Side chains at the interface of a methyltransferase minibinder

The starting design is a 63-residue minibinder with three helices, which lays its third helix against the target, a bacterial tRNA (Cmo5U34)-methyltransferase. All structures and binding effects described here are computed predictions, and experiments might show something different.

Target sequence: MNWMQPFTDPAMVADYAEGTPRRVPGFADLHRMTMLLLAERAPEAAEILVVGAGGGLELKALTELQPRWRFVGVDPSAEMLGLARRILGPLQSRIALQQGYVDTAPAGPFDGATCLLTLHFLAKDERLRTLREIRQRLKPGAPLVVAHHSYPENSNPARWLARSVAFASGSTADIAQASASATTMTERLSILSAREDEAILREAGFSEVALFYAGFSFRGWVAIE

Starting binder sequence: MDLYEDLDDLLDKFEKNNDKETLEKLLKETREKIKKHFKDELFWNLGKFFYSLVYKIEQRIKK

The predicted pose of the binder on its target:
Amino acid sequence: MNWMQPFTDPAMVADYAEGTPRRVPGFADLHRMTMLLLAERAPEAAEILVVGAGGGLELKALTELQPRWRFVGVDPSAEMLGLARRILGPLQSRIALQQGYVDTAPAGPFDGATCLLTLHFLAKDERLRTLREIRQRLKPGAPLVVAHHSYPENSNPARWLARSVAFASGSTADIAQASASATTMTERLSILSAREDEAILREAGFSEVALFYAGFSFRGWVAIE
Amino acid sequence: MDLYEDLDDLLDKFEKNNDKETLEKLLKETREKIKKHFKDELFWNLGKFFYSLVYKIEQRIKK
């Protein structure tokens, strides 16, 4: 037995599948909106690049919502991809999971791409490089959907993150603990303001950048190649 | 014990070491810390740093 055994344990798989949606306001709606935004430009039998595939919850949602779409999911974590294979099961017939960052992904070109709950882990220069690597793999006019921690311009990012931490805590919020966690998150994550998030998408070469989702600190944008 | 202390210690060891034997030990240690912290509430927000480190160690070992 190797160190990956906890991710193959059905109880640990269930903990992930239950815990992740609890932490993101409107998690299922985010996936449904993402699918609809991609579908505005993608063909009926689309190929979609999913960057930061993680444990496969996004892939599961998109694959179930669009029966003729196929996916390439990339994530550097073998642990998370192992979990994804357990969660996806037979849906994997339409999903290719690949370990790595986007620079190792197939050239495509793809009909659309997503990068959900991922970019806030990347410093600004790495974020820009990642967005450019995604753009290079997209067909002209194809959509990109992103979502991650952000905050309104001229506001306190720690305050917005504290709201998200408190949201994840369920029916009782420990405000002091939520605030301490949020301070740490602002120190460890690369959290950009909404204006900065929109600017870096344009700098990467995307157009028609539009906010479509906000759940406390979680913000989502759609952009066009 | 503390997720932040473990992450910082692992990152420091990664920055300072390039030899394959040490990196293989670091890889094992990093994976053990993931297992230790998996249910920690902060791990849901910061765990990708540990997963990313595993990948970076693996890539350096292959060099």
């Amino acid at each position: 037995m190797n160190w990956m055994q906890p991710f193959t344990d059905p109880a640990m798989v269930a903990d992930y599948a239950e815990g992740t949606p609890r932490r993101v306001p409107g998690f299922a709606d985010l996936h449904r909106m993402t699918m609809l935004l991609l579908a505005e430009r993608a063909p009926e039998a689309a190929e979609i690049l999913v960057v930061g595939a993680g444990g496969g919850l996004e892939l599961k949602a998109l694959t179930e919502l669009q029966p003729r779409w196929r996916f390439v999911g990339v994530d550097p974590s073998a642990e998370m991809l192992g979990l994804a294979r357990r969660i996806l099961g037979p849906l994997q017939s339409r999903i290719a999971l690949q370990q790595g960052y986007v620079d190792t992904a197939p050239a495509g070109p793809f009909d659309g791409a997503t990068c959900l709950l991922t970019l806030h882990f990347l410093a600004k220069d790495e974020r820009l490089r990642t967005l450019r690597e995604i753009r290079q793999r997209l067909k002209p006019g194809a959509p990109l959907v992103v979502a991650h921690h952000s905050y309104p311009e001229n506001s306190n990012p720690a305050r917005w993150l504290a709201r998200s931490v408190a949201f994840a805590s369920g029916s009782t919020a420990d405000i002091a603990q939520a605030s301490a966690s949020a301070t740490t998150m602002t120190e460890r994550l690369s959290i950009l303001s909404a204006r900065e998030d929109e600017a870096i998408l344009r700098e990467a070469g995307f157009s028609e950048v539009a906010l479509f989702y906000a759940g406390f600190s979680f913000r989502g944008w759609v952009a066009i190649e | 014990m503390d997720l932040y202390e473990d992450l910082d210690d692992l990152l420091d060891k990664f920055e300072k070491n390039n030899d394959k034997e040490t990196l293989e030990k670091l890889l094992k240690e990093t994976r053990e810390k993931i297992k230790k912290h998996f249910k920690d509430e902060l791990f849901w927000n910061l765990g990708k740093f540990f997963y990313s480190l595993v990948y970076k160690i693996e890539q350096r070992i292959k060099k």

Along helix 3, binder W44 rests on target T20 and R23, binder F49 on target F121, R188 and L189, and binder Y55 on target P76, Q99, G100 and Y101. Helix 2 meets the target's N-terminal region, while helix 1 supplies a salt bridge from binder D8 to target R188. Each mutant is made from and compared with the baseline, the best design so far.

What happens with K to V at position 35, in binder helix 2? The modelled interface improves, and this mutant becomes the baseline. The lysine has no lasting target contact, whereas valine grazes target W3 and P6. A small nonpolar side chain plausibly suits these rings better than a flexible, charged one. The gain comes even though binder R31 loses its salt bridge to target E79.

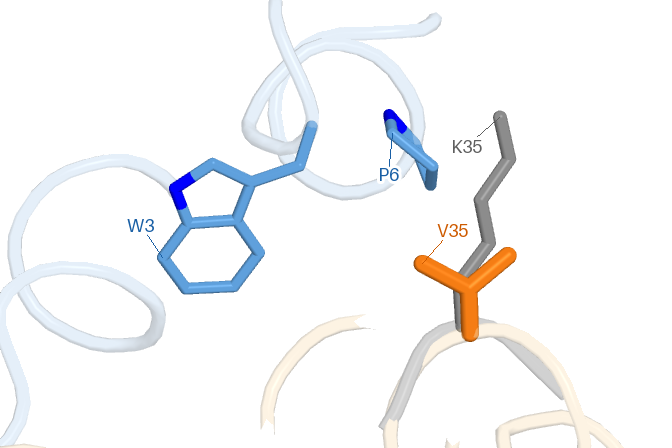
K to V at position 35, with the old side chain in gray, the new one in orange, and target W3 and P6 in blue. These views use one predicted model apiece and draw its polar contacts as dashes; the text goes by what most predictions agree on, which may be fewer bonds.

How does Y to W at position 55, in helix 3, fare? The mutant is predicted to bind far worse. Tyrosine lies against target P76 and the stretch from Q99 to Y101, but with tryptophan the binder cannot be placed reliably. The larger ring system may fit this surface poorly.

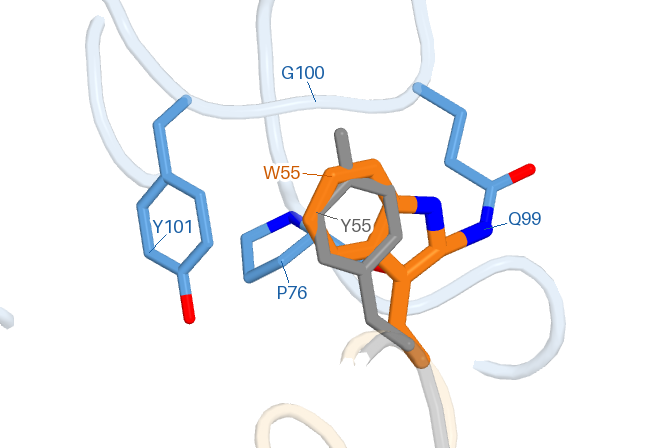
Y to W at position 55, with target P76, Q99, G100 and Y101.

What follows from F to I at position 38, in helix 2? The modelled interface deteriorates sharply, so the baseline keeps F38. Phenylalanine leans on target M12, and the mutant has no dependable docked arrangement. In this baseline, a shorter, branched side chain may be unable to stand in for the ring.

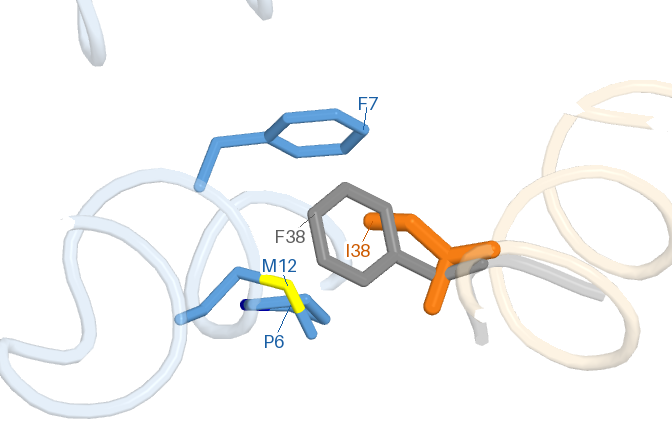
F to I at position 38, with target P6, F7 and M12.

What if L to V at position 46 is paired with Y to F at position 55? This is a much poorer predicted binder. In the baseline, these helix 3 residues meet target L189 and the patch around target Y101, respectively. The mutant's placement is uncertain, and the shorter side chain, the missing hydroxyl or both could be responsible.

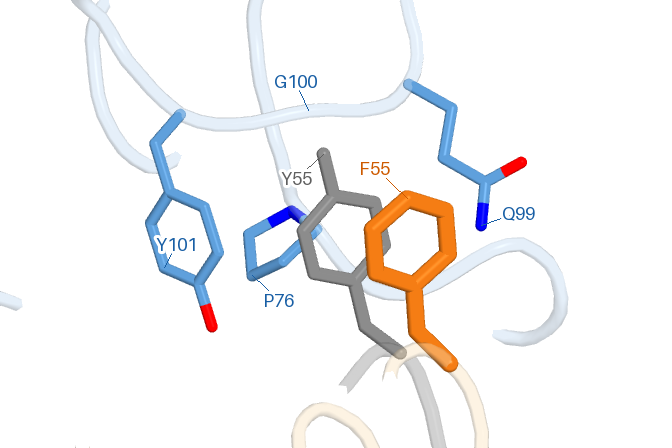
Y to F at position 55, with target P76, Q99, G100 and Y101.

How does the binder respond to F to K at position 38 with F to A at position 49? Predicted binding is far worse, and no clear binding mode emerges. Binder F38 normally touches target M12, while binder F49 sits among target F121, R188 and L189. Trading these rings for a charge and a methyl group probably removes useful nonpolar packing, though their shares cannot be separated.

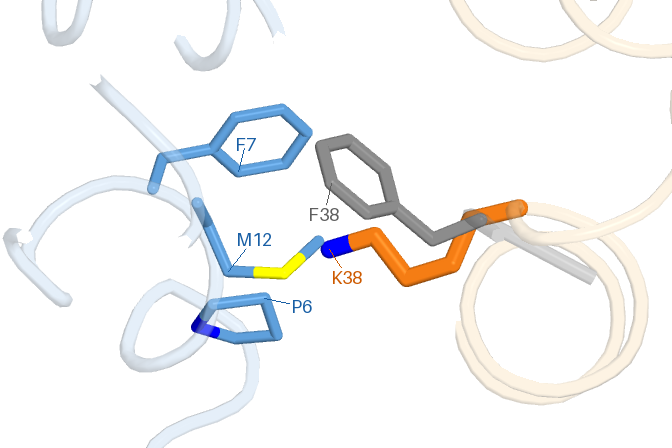
F to K at position 38, with target P6, F7 and M12.

What comes of D to E at position 8 and L to P at position 11, both in helix 1? The modelled interface deteriorates. Glutamate keeps the salt bridge to target R188, and neither residue at position 11 holds a target contact. Binder L46 and S52 even gain contacts, so the interface offers no obvious explanation. Proline, which lacks a backbone hydrogen-bond donor, may unsettle the helix.

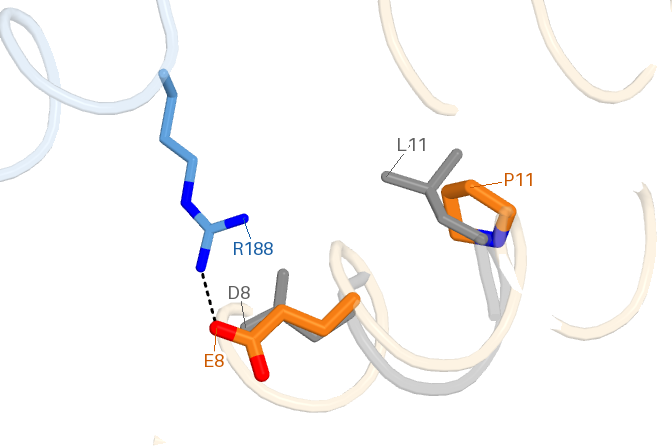
D to E at position 8 and L to P at position 11, with target R188.

What does L to Y at position 46 do? It makes a poorer predicted binder. Tyrosine retains leucine's contact with target L189 and also reaches target M185 and R188. However, binder F49 loses its contact with target R188, and binder W44 its hydrogen bond to target T20. The bulkier residue seems to win contacts at its neighbours' expense.

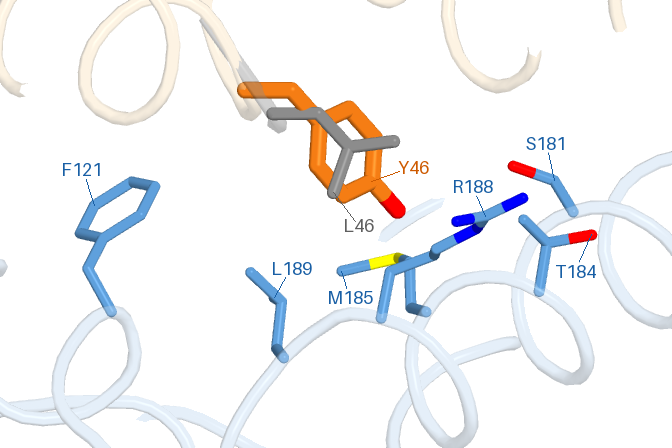
L to Y at position 46, with target residues including M185, R188 and L189.

How do Y to F at position 55 and K to L at position 56 work together? The mutant is predicted to bind much worse. Phenylalanine meets the same target residues as tyrosine, while leucine gives up lysine's faint contact with target Y101. Such small differences do not explain so large a drop. The hydroxyl or the positive charge may matter in ways the contacts do not reveal.

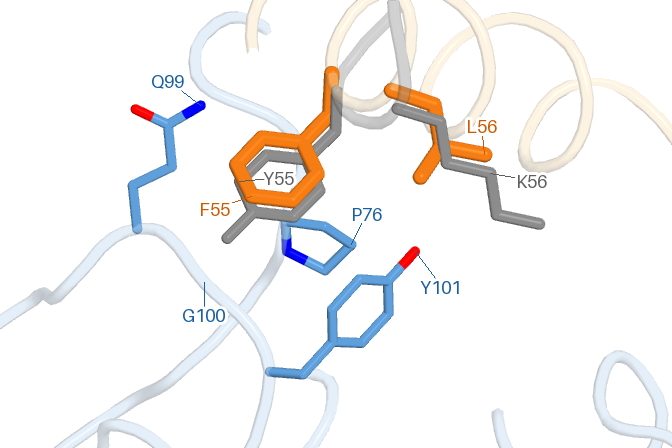
Y to F at position 55 and K to L at position 56, with target P76, Q99, G100 and Y101.

What about exchanging aromatics, with W to Y at position 44 and Y to W at position 55? The modelled interface deteriorates greatly, leaving the binder's position unresolved. In the baseline, binder W44 hydrogen-bonds to target T20 and nestles against target R23, V24 and F218. Tryptophan at position 55 is already very damaging alone, so this pair says little about tyrosine at position 44.

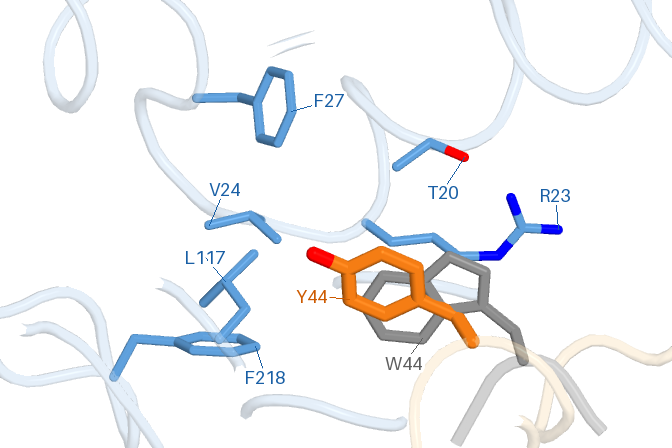
W to Y at position 44, with target residues including T20, R23, V24 and F218.

Where do Y to F at position 51 and Y to E at position 55 lead? They give a far poorer predicted binder, with no trustworthy placement. Binder Y51, in helix 3, ordinarily contacts target F7, S77 and M80, and phenylalanine preserves its ring. Glutamate is the more drastic change, replacing the ring beside target P76 with a charge, but its effect is not isolated.

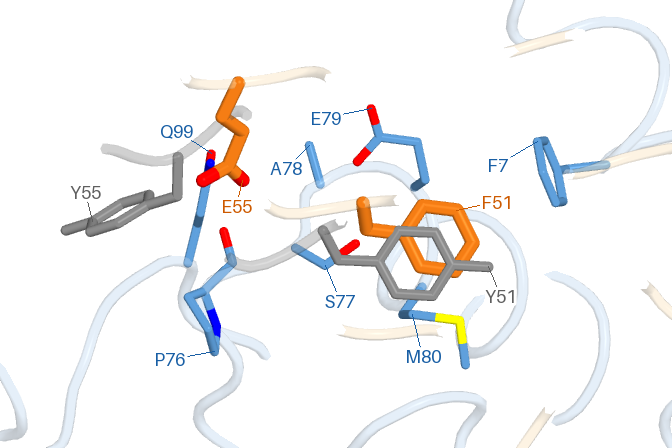
Y to F at position 51 and Y to E at position 55, with target residues including F7, P76, M80 and Q99.

What is the effect of Y to L at position 4 with N to Y at position 45? The mutant is predicted to bind better, and both mutations enter the baseline. In helix 1, leucine keeps contact with target T184 but lets go of target R188. In helix 3, tyrosine retains asparagine's contact with target M185 and extends to target V165. Covering this nonpolar patch may help, although either mutation could carry the gain. Binder E58 also picks up a hydrogen bond to target Q99.

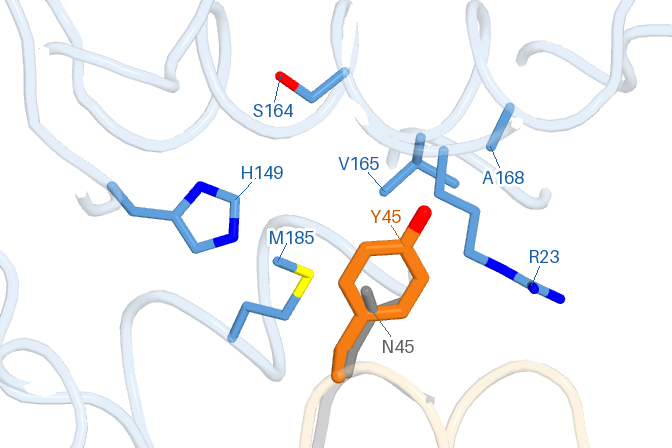
N to Y at position 45, with target residues including V165, A168 and M185.

What happens when L to E at position 7 accompanies W to G at position 44? The modelled interface deteriorates severely. Glutamate loses leucine's light touch on target R188, and nearby binder D8 loses its salt bridge. Glycine only skims target R23, abandoning tryptophan's contacts with target T20, V24 and F218. Vacating that site is a likely cost, and glycine may also loosen helix 3, but the helix 1 mutation could contribute.

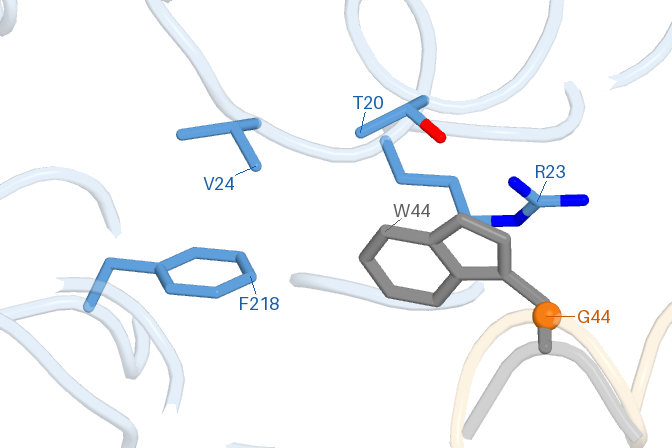
W to G at position 44, with target T20, R23, V24 and F218.

How does L to I at position 4 combine with S to D at position 52? The result is a better predicted binder and the new baseline. Isoleucine contacts target R188 as well as T184. In helix 3, serine only brushes target P76 and Y101, whereas aspartate hydrogen-bonds to that tyrosine. These gains may outweigh aspartate's closeness to the negative target D75 and the loss of hydrogen bonds from binder K48 and E58 to target T118 and Q99. Neither mutation can be credited alone.

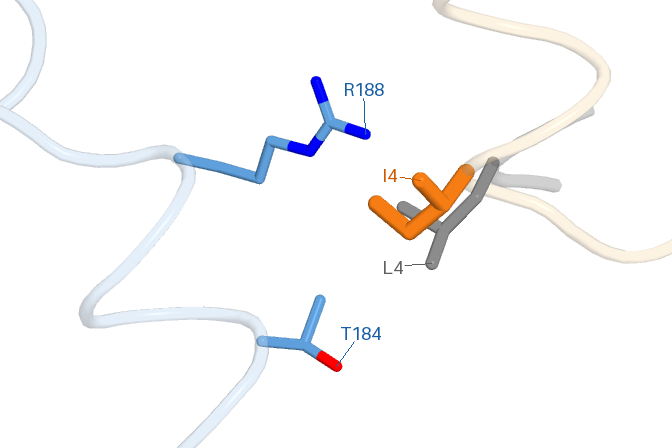
L to I at position 4, with target T184 and R188.

What does F to I at position 38 do on this baseline? Predicted binding is about the same, and F38 stays. Phenylalanine here contacts target M1, P6 and M12, while isoleucine settles on target P6 and F7. The same mutation is very costly on the earlier baseline, which suggests that the changes since adopted at positions 4, 45 and 52 make the interface more tolerant.

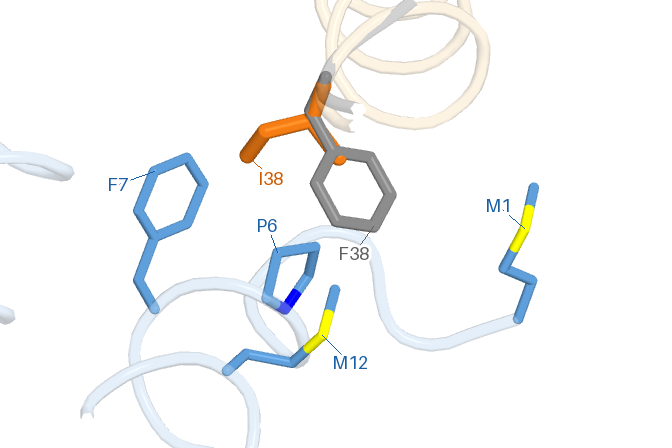
F to I at position 38, with target M1, P6, F7 and M12.

What about K to L at position 39, in the loop between helices 2 and 3? The mutant is predicted to bind far worse and cannot be docked with confidence. Lysine makes only glancing contact with target M12, which does not account for the loss. The loop may need a polar residue here.

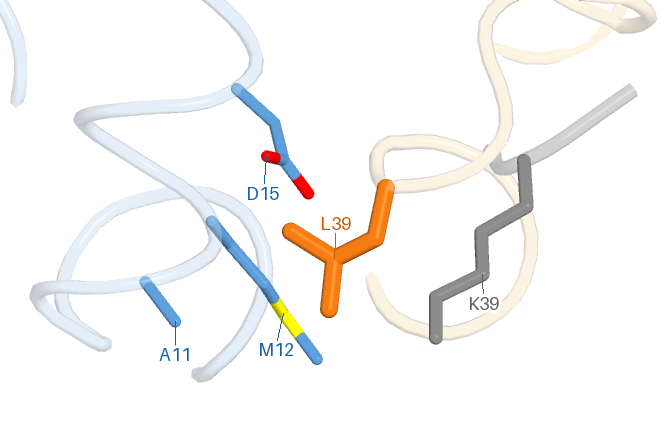
K to L at position 39, with the mutant laid onto the earlier design's pose beside target A11, M12 and D15.

How does I to M at position 4 compare? The modelled interface is about as good as before, so the baseline retains isoleucine. Both side chains lie against target T184 and R188, and added contacts from binder L42, L46 and D52 bring no clear benefit. This position appears to accept more than one nonpolar shape.

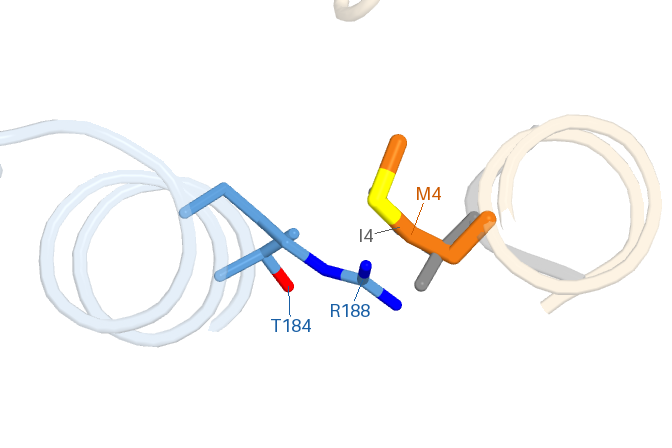
I to M at position 4, with target T184 and R188.

What results from E to A at position 41 with L to K at position 46? This is a much poorer predicted binder, without a well-defined position on the target. Alanine cannot form binder E41's salt bridge to target R23. Lysine would put a positive charge where leucine meets target L189 and the positive R188. Either helix 3 change could be harmful.

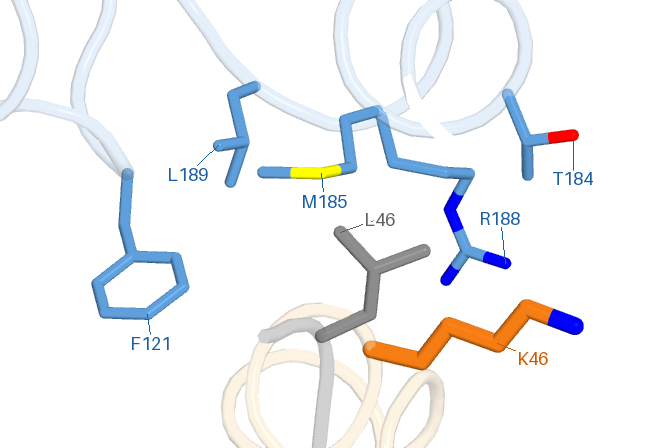
L to K at position 46, with target residues including M185, R188 and L189.

How does the design take W to Q at position 44 with Y to L at position 55? It is predicted to bind far worse. Of tryptophan's partners, glutamine keeps only target R23, while leucine holds target P76 and Y101 but misses Q99 and G100. Binder E41 also loses its salt bridge. The smaller side chains probably leave both aromatic sites underfilled.

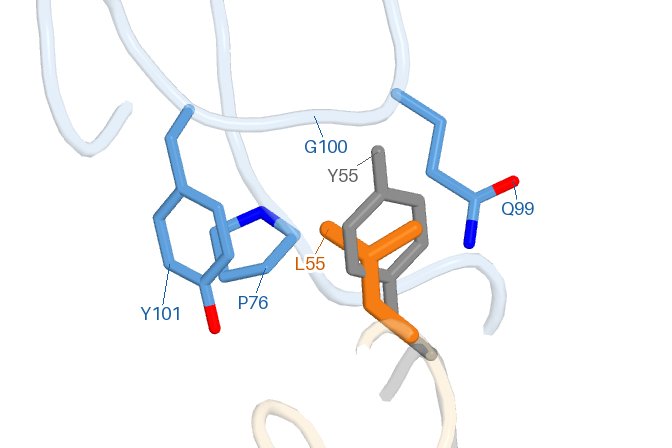
Y to L at position 55, with target P76, Q99, G100 and Y101.

The best design overall carries Y to I at position 4, K to V at position 35, N to Y at position 45 and S to D at position 52. It is predicted to bind far better than the start, and its interface is modelled with confidence.

Final binder sequence: MDLIEDLDDLLDKFEKNNDKETLEKLLKETREKIVKHFKDELFWYLGKFFYDLVYKIEQRIKK

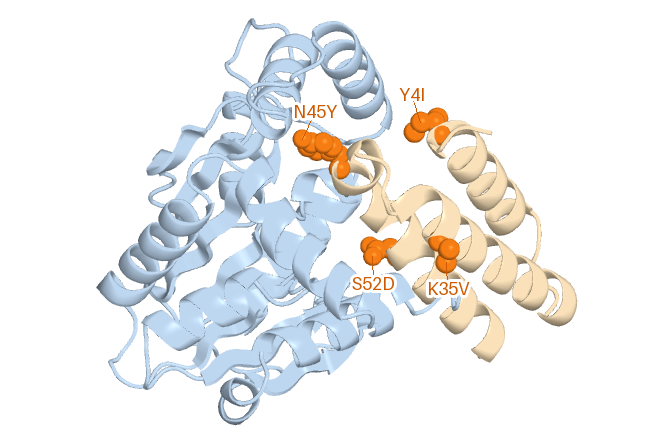
The whole final complex, with the target in pale blue, the binder in pale orange, and side chains that differ from the start as orange spheres.

Against this target, the predictions favor a binder whose third helix presents an aromatic face: W44 against target T20, R23, V24 and F218, F49 against target F121, R188 and L189, and Y55 against target P76 and Q99 to Y101. Every mutant altering these binder residues fares far worse, although only position 55 is changed alone. Leucine is preferred at binder position 46. Tyrosine at 45 and a hydrogen-bonding aspartate at 52 are also favored, each as part of a pair of mutations.

Around that face, the predictions favor isoleucine or methionine at binder position 4, a small nonpolar residue at 35, and phenylalanine as the safer choice at 38. The best design also keeps acidic residues at 8 and 41, opposite target R188 and R23. The changes to avoid, by these predictions, are shrinking the helix 3 aromatics, enlarging binder Y55, adding bulk or positive charge at 46, replacing the loop lysine at 39 with leucine, and putting proline inside helix 1.